How can a binder grip a surface that mixes leucines and prolines with charged and polar side chains, spread over both strands and loops? It must cover the oily patches without stranding a charge or a hydrogen-bonding group. Here the target is a TF-B3 domain-containing protein from Hyphomicrobiales, and the binder is a nanobody. Every structure and binding effect described is computed, not measured.

Target: MTNLNDLTPKFRHVRLLLAREKDHPGGDREEGYDVLAPLKSDGRIDAEEWKSHRASCRVRRFRTGEEDLVGRLRRKPGGQWYFDYAEGDRDDEIGFHFGDERFVTGEYVSIERNGAMHTYQVARVERP

Starting nanobody: QVQLVESGGGLVQAGGSLRLSCAASGATSTLASMTWFRQAPGKEREFVAAVYGKSGSTTYLPSVKGRFTISRDNAKNTVYLQMSSLKPEDTAVYYCGGLSVLFGPSGWLHYYWGQGTQVTVSS

Predicted starting complex, target first:
């Protein structure tokens, strides 16, 4: 069993909140993601540190009125990031992935989901 | 499940030293990091120092680097903050924080906090 409690000084707890969009007029705090992952100084995920500490790189989806989904941060061979939930894929999480985004408080990130791009605000980036 | 208790705060003259202690009890084997924060009146809580993982890697707020040293005694489940060359701007309530990472299909992060210990540095 790998070391499940192994974090490094690069780890950050990132909170993403769905921004206001046509399909989500509330663009609100009702849904988003928590991500525990190592970040470089520019706010991008440190892929080498992630590789060394995969078990510690966790994600949680929260959405008002629904149970949380908990999973792991994974990377596709082409360099895109995605979430691998313990409960498996969900219809509304199909094709969820994002590129080399910057996670800096107050900035926005674009994430593809269900064939469409969605914008999330980086609400917090905190040391765990 | 984890309790954190700080001690060692007090009044000290500028240039002096203090050692803060944070004793952890309960399910301490789940802790992935232990951190010191501080909060002065009217200011936001500020990160001071942390120790991470089995390796014990550390990081510090730049303004305290070289003056403060965080260390961990795993046998006592205690983390220390050795503060030297104290300045009046170090006056704050110092909080010990801990993070447990719970793995498994439904596990998530748990943050723990102590109640804080006052440090006052007089000129």
């Amino acid at each position: 069993m790998t070391n499940l409690n192994d974090l490094t000084p690069k780890f950050r707890h990132v909170r993403l909140l769905l921004a206001r969009e046509k399909d989500h007029p509330g663009g609100d705090r009702e849904e988003g993601y928590d991500v525990l992952a190592p970040l470089k100084s520019d706010g991008r995920i440190d892929a080498e540190e992630w590789k060394s500490h995969r078990a510690s790189c966790r994600v949680r989806r929260f959405r008002t009125g629904e149970e949380d989904l908990v999973g792991r941060l994974r990377r596709k061979p082409g360099g895109q990031w995605y979430f691998d939930y313990a409960e498996g894929d969900r219809d509304d999480e199909i094709g969820f992935h994002f590129g080399d985004e910057r996670f800096v408080t107050g900035e926005y990130v674009s994430i593809e989901r269900n064939g469409a791009m969605h914008t999330y605000q980086v609400a917090r980036v905190e040391r765990p | 499940q984890v309790q954190l208790v700080e001690s060692g705060g007090g009044l000290v003259q500028a240039g002096g030293s203090l050692r803060l202690s944070c004793a952890a009890s309960g399910a301490t084997s789940t802790l992935a990091s232990m951190t010191w924060f501080r909060q002065a009146p009217g200011k936001e809580r500020e990160f001071v120092a942390a120790v991470y993982g089995k390796s014990g890697s550390t990081t510090y707020l730049p303004s305290v680097k070289g003056r403060f040293t965080i260390s961990r005694d795993n046998a006592k489940n205690t983390v220390y903050l050795q503060m030297s060359s104290l300045k009046p701007e170090d006056t704050a309530v110092y909080y010990c924080g801990g993070l447990s990472v719970l793995f498994g299909p439904s596990g998530w992060l748990h943050y723990y906090w102590g109640q804080g210990t006052q440090v006052t540095v007089s000129s």

Residues are numbered sequentially along each chain, not by an antibody scheme. Swaps are always in the binder, and each step is made on, and compared with, the best design so far.

## Step 1: Three loops

In the binder, T30 (CDR1) grazes target N5, K54 (CDR2) rests on N3, and the backbone of L102 (CDR3) hydrogen-bonds to R58. What does T30L+K54R+L102E do?

Predicted affinity increases, and all three swaps are kept. R54 makes a backbone hydrogen bond to target D6, while L30 and E102 retain their predecessors' contacts. The new bond may help, as may an acid near R58, but no swap can be credited alone.

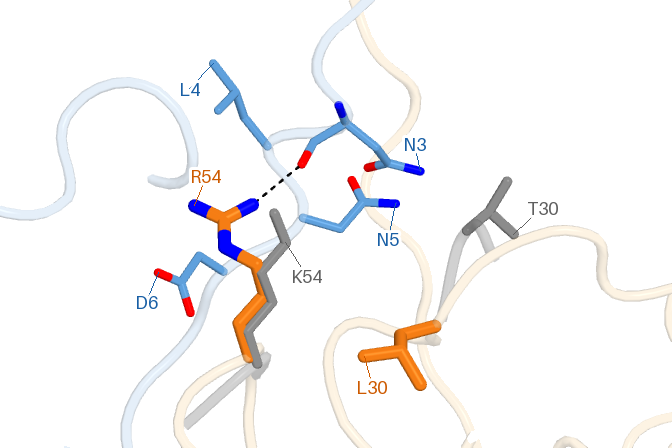
K54R and T30L near target N3, N5 and D6, with old side chains gray, new ones orange and target residues blue. Each close-up shows one of several predicted models, with close polar atoms joined by dashes; a bond that most other predictions lack is treated as absent in the text.

## Step 2: Position 102

Binder E102 bonds to target R58 through its backbone. Does reversing the charge with E102R matter?

Predicted affinity decreases sharply, and no reliable binding pose emerges. Both leucine and glutamate fit here, so repulsion from R58 is a plausible cause.

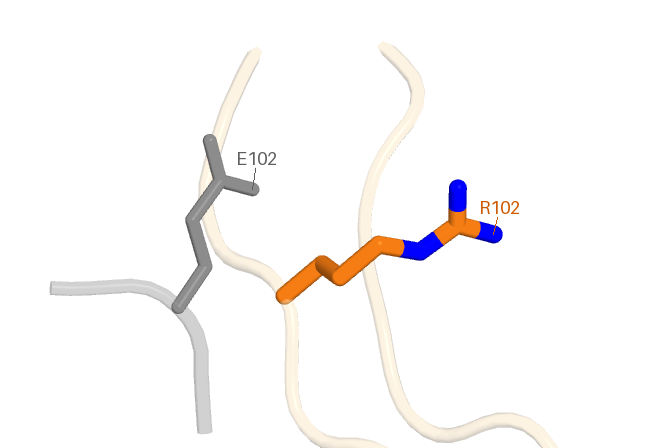
E102R, with no target residue near enough to draw.

## Step 3: Position 33

S33, in CDR1, hydrogen-bonds to the backbone of target P128. How does S33E fare?

The modelled interaction gets much weaker, leaving the placement uncertain. Glutamate is longer and cannot donate a hydrogen bond as serine does, which probably matters against the target's last residue.

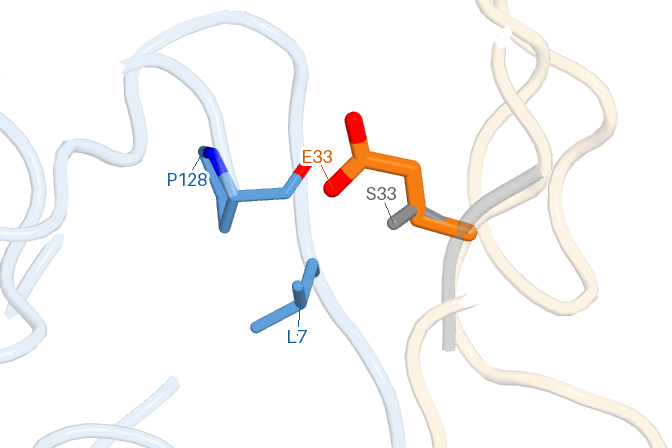
S33E overlaid on the earlier pose, beside target L7 and P128.

## Step 4: Position 103

The ring of F103, in CDR3, lies against target L4. What follows from F103L?

The modelled interaction gets stronger, and this becomes the best design so far. L103 touches both L4 and N5 and adds a backbone hydrogen bond to R58. A smaller nonpolar side chain may let the loop settle more snugly.

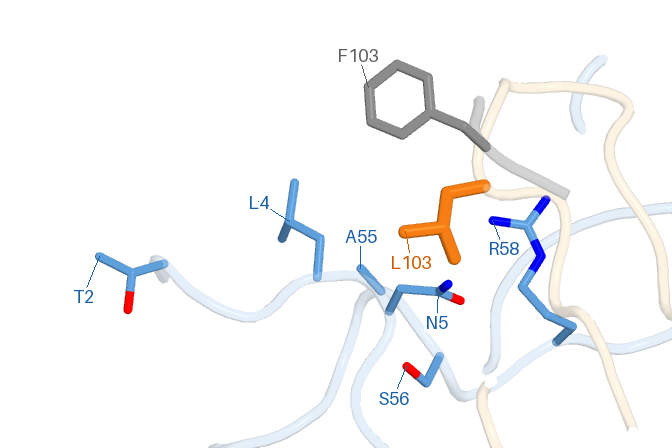
F103L among target L4, N5 and R58.

## Step 5: Positions 54, 103 and 107

Binder R54 bonds to target D6, L103 contacts L4, N5 and R58, and G107's backbone bonds to R58. What about R54A+L103M+G107F?

Predicted affinity decreases greatly, with no trustworthy pose. A ring replacing glycine could distort CDR3, though the other swaps may share the blame.

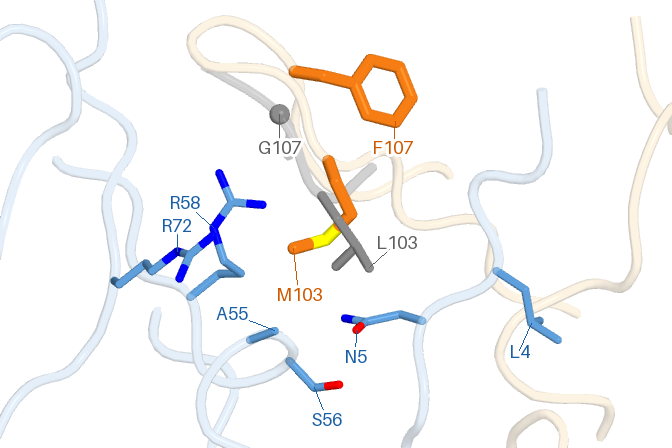
L103M and G107F near target L4, N5 and R58.

## Step 6: Positions 53, 54 and 103

In CDR2, G53 brushes target D6 and L7, and R54 bonds to D6; L103 meets L4, N5 and R58. Where does G53N+R54G+L103Y lead?

The modelled interaction gets weaker. Y103 lies against target T2 and L4 and pairs backbones with T2, but N53 and G54 only skim N5. Binder S33 and P105 also lose their hydrogen bonds to P128 and R58, so the losses apparently outweigh the gains.

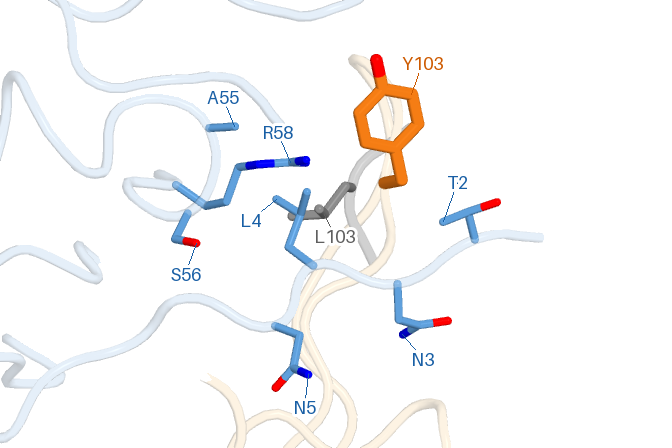
L103Y beside target T2, L4 and R58.

## Step 7: Position 52

Y52, in CDR2, covers target L7, T8 and P9. Can the hydroxyl of Y52S stand in for it?

Predicted affinity decreases steeply, and the binder has no dependable placement. Serine presumably lacks the broad surface needed to cover this loop.

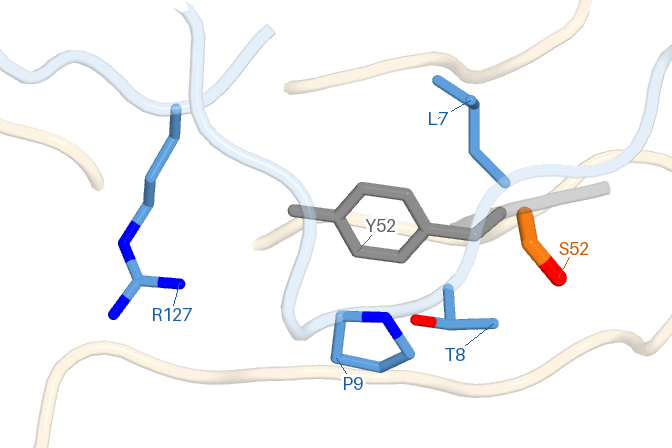
Y52S overlaid on the earlier pose, facing target L7, T8 and P9.

## Step 8: Position 99

L99, early in CDR3, leans on target P128. What is the effect of L99Q?

Predicted affinity decreases. Q99 reaches L7 as well as P128, but binder V101, L103 and G104 give up contacts with target R58 or L4. A polar amide probably suits these nonpolar neighbors poorly and shifts the loop.

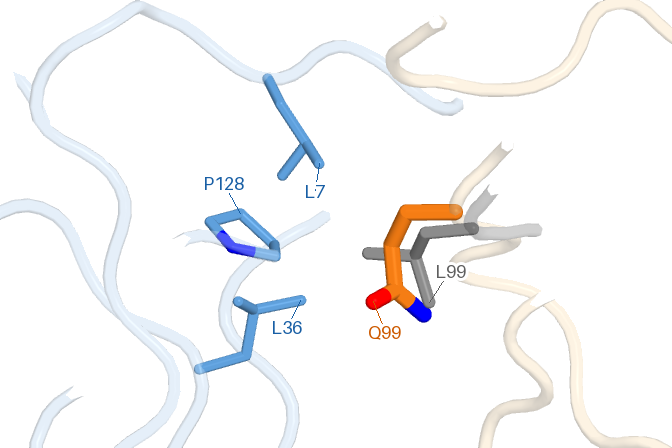
L99Q among target L7, L36 and P128.

## Step 9: Position 52 again

Binder Y52 spans target L7 to P9. What happens with the acidic Y52E?

The modelled interaction gets far weaker, without a credible pose. Serine and glutamate both remove the ring, suggesting that its packing is what counts.

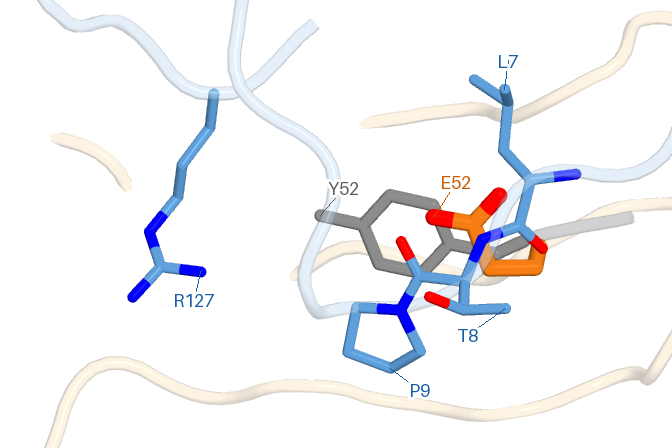
Y52E overlaid on the earlier pose, by target L7, T8 and P9.

## Step 10: Positions 33, 52 and 111

Binder S33 bonds to target P128, and Y52 covers L7 to P9. Y111, in CDR3, hydrogen-bonds to H13 and presses against H13 and P128. How does S33N+Y52A+Y111F compare?

There is a large decrease in predicted affinity, and the pose is unresolved. Losing the Y52 ring could suffice, so little is learned about the other swaps.

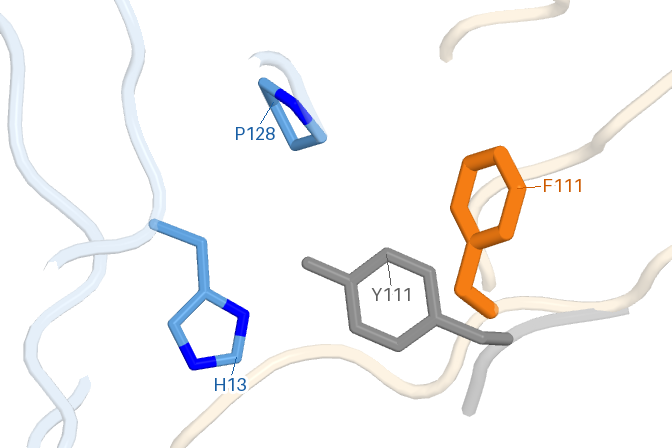
Y111F overlaid on the earlier pose, with target H13 and P128.

## Step 11: Positions 54, 101 and 107

Binder R54 bonds to target D6, while V101 touches R58 and G107's backbone bonds to it. What comes of R54Q+V101D+G107Q?

The modelled interaction gets much weaker. D101 contacts target L4 and bonds to its backbone, but Q54 has no lasting partner and Q107 merely grazes V70. Binder L99, P105 and W108 lose contacts too, suggesting a disturbed CDR3 that cannot be traced to one swap.

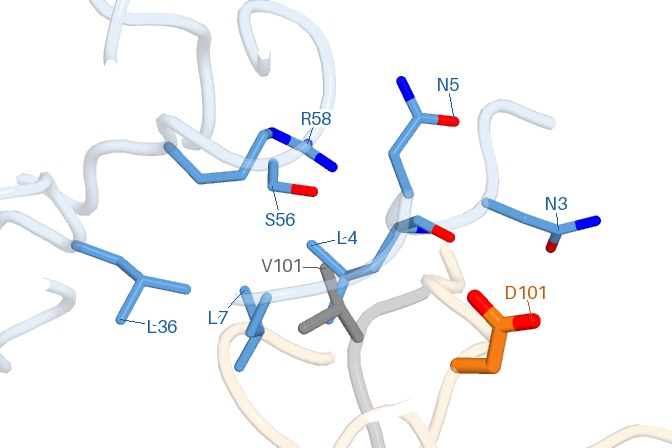
V101D near target L4, N5 and R58.

## Step 12: Positions 59, 104 and 109

Binder T59 sits on target P9, G104's backbone bonds to R58, and L109 rests on L36. What does T59I+G104P+L109D bring?

Predicted affinity decreases heavily, and no convincing complex results. Proline restricts the backbone and aspartate puts a charge against leucine; either could be responsible, and T59I remains untested alone.

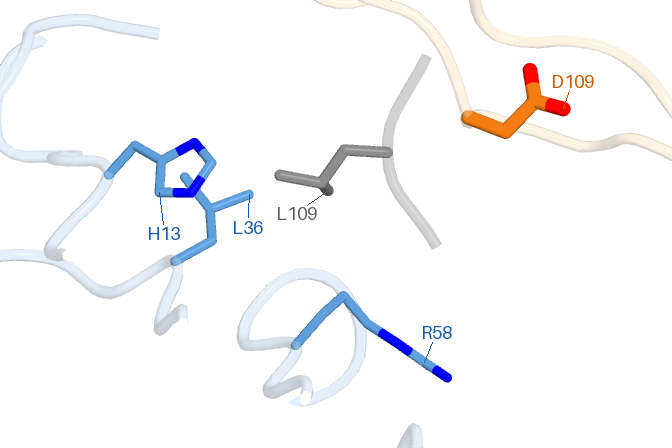
L109D overlaid on the earlier pose, near target H13, L36 and R58.

## Step 13: Positions 30, 32 and 105

In CDR1, L30 skims target N5 and A32 nestles against L7; in CDR3, P105's backbone bonds to R58. How does L30K+A32F+P105E turn out?

The modelled interaction gets far weaker, with the binder's position in doubt. F32 may crowd L7, or removing proline may loosen CDR3.

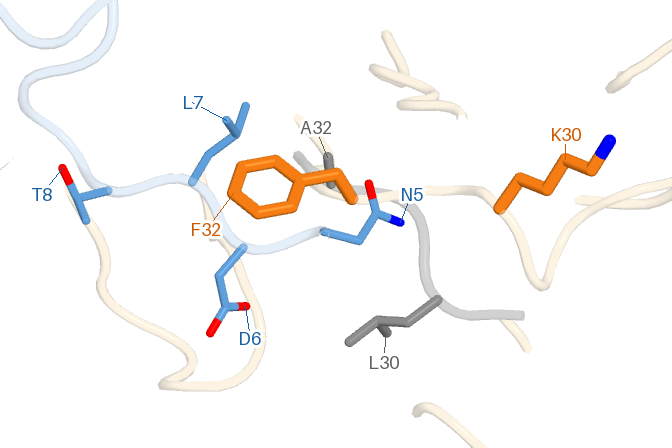
A32F and L30K overlaid on the earlier pose, along target N5 to T8.

## Step 14: Position 99 again

Binder L99 contacts target P128. What does the aromatic L99Y change?

Predicted affinity decreases sharply. Y99 touches L7, L36 and P128, yet binder V101, G104 and P105 all lose hold of R58. Like glutamine, tyrosine seems to displace the loop, which points to a site that prefers a compact nonpolar residue.

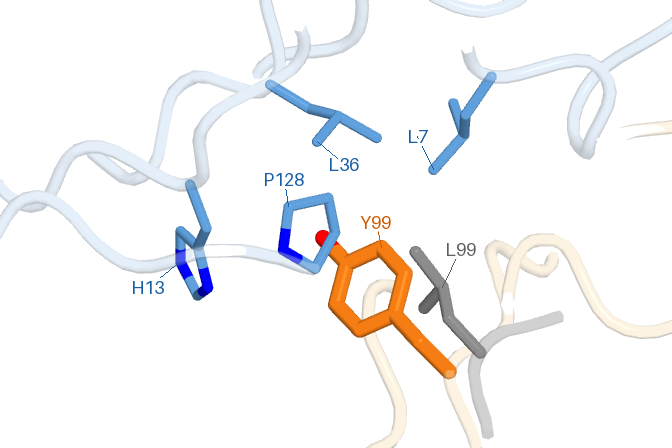
L99Y surrounded by target L7, H13, L36 and P128.

## Step 15: Position 53

Binder G53 lightly touches target D6 and L7. What does adding a side chain with G53T do?

The modelled interaction gets weaker. T53 finds no stable contact, and binder S33, R54 and T59 lose theirs with P128, D6 and P9. Glycine may permit a CDR2 shape that larger residues disturb.

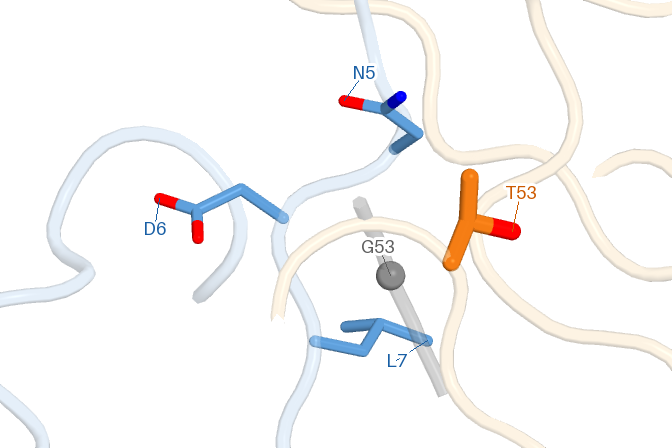
G53T next to target N5, D6 and L7.

## Step 16: Position 111

Binder Y111 lies against target H13 and P128 and hydrogen-bonds to H13. How does the larger ring of Y111W perform?

A large decrease in predicted affinity follows. W111 keeps P128 but loses H13, and binder V101 and P105 let go of R58. Tyrosine's shape and hydroxyl probably match H13 in a way tryptophan cannot.

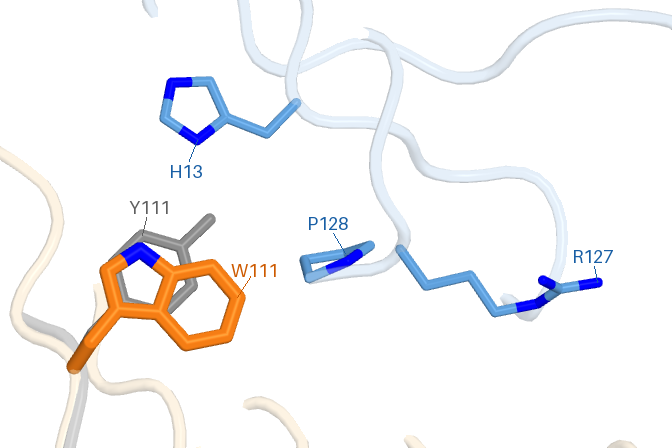
Y111W near target H13, R127 and P128.

## Step 17: Position 101

Binder V101 sits against target R58. What is the result of V101Y?

Predicted affinity increases, and the swap is kept. Y101 lies along target L4, N5 and D6, pairs backbones with L4 and hydrogen-bonds to D6. Binder L99 moves from P128 to L4, and L103 from L4 to R58. G104 loses its R58 bond, but a firmer hold on the target's N-terminal loop likely compensates.

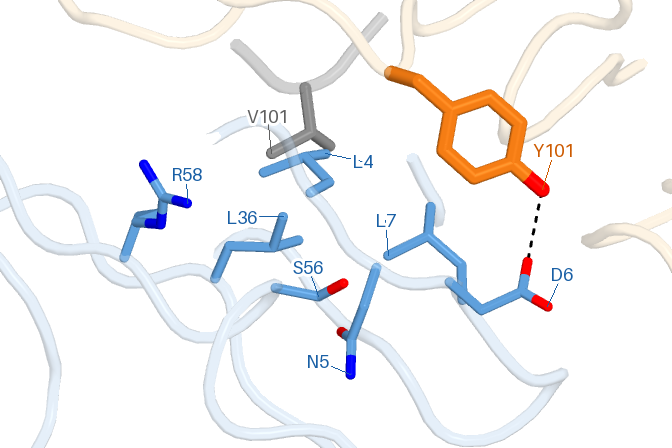
V101Y with target L4, N5, D6 and R58.

## What the target asks of a binder

The best design overall carries T30L+K54R+V101Y+L102E+F103L. Its pose is confidently modelled, and its predicted affinity is far higher than at the start.

Final nanobody: QVQLVESGGGLVQAGGSLRLSCAASGATSLLASMTWFRQAPGKEREFVAAVYGRSGSTTYLPSVKGRFTISRDNAKNTVYLQMSSLKPEDTAVYYCGGLSYELGPSGWLHYYWGQGTQVTVSS

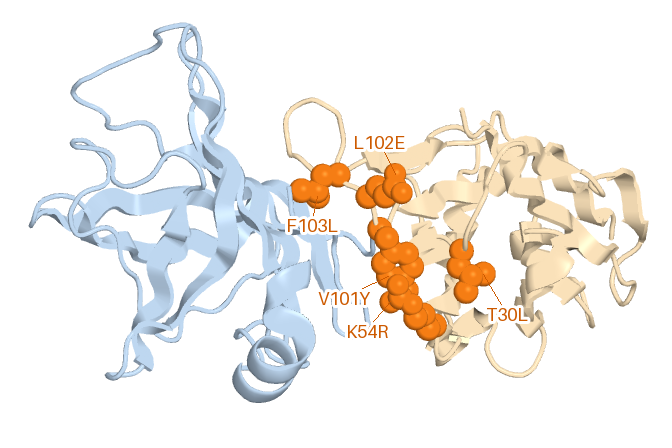
The final complex, target pale blue and binder pale orange, with side chains changed from the start as orange spheres.

Along the target's N-terminal loop, the predictions favor binder tyrosines: Y52 over L7 to P9, and Y101 along L4 to D6. Nearby, they favor glycine at 53 and compact leucines at 99 and 103. R54 bonds to N5 and D6, though its contribution was never isolated.

At the target's C-terminus, they favor a small hydrogen-bond donor at binder position 33 and tyrosine at 111, bridging H13 and P128. Binder W108 and L109 cover the strands around L36 and R58, while framework F47 meets R127 and R45 forms a salt bridge with E126; none of these four was tested alone.

The predictions argue against arginine at binder position 102, glutamate at 33, losing the ring at 52, and enlarging 53, 99 or 111. Extra contacts are not enough: a swap is expected to help when the rest of the interface can accommodate it.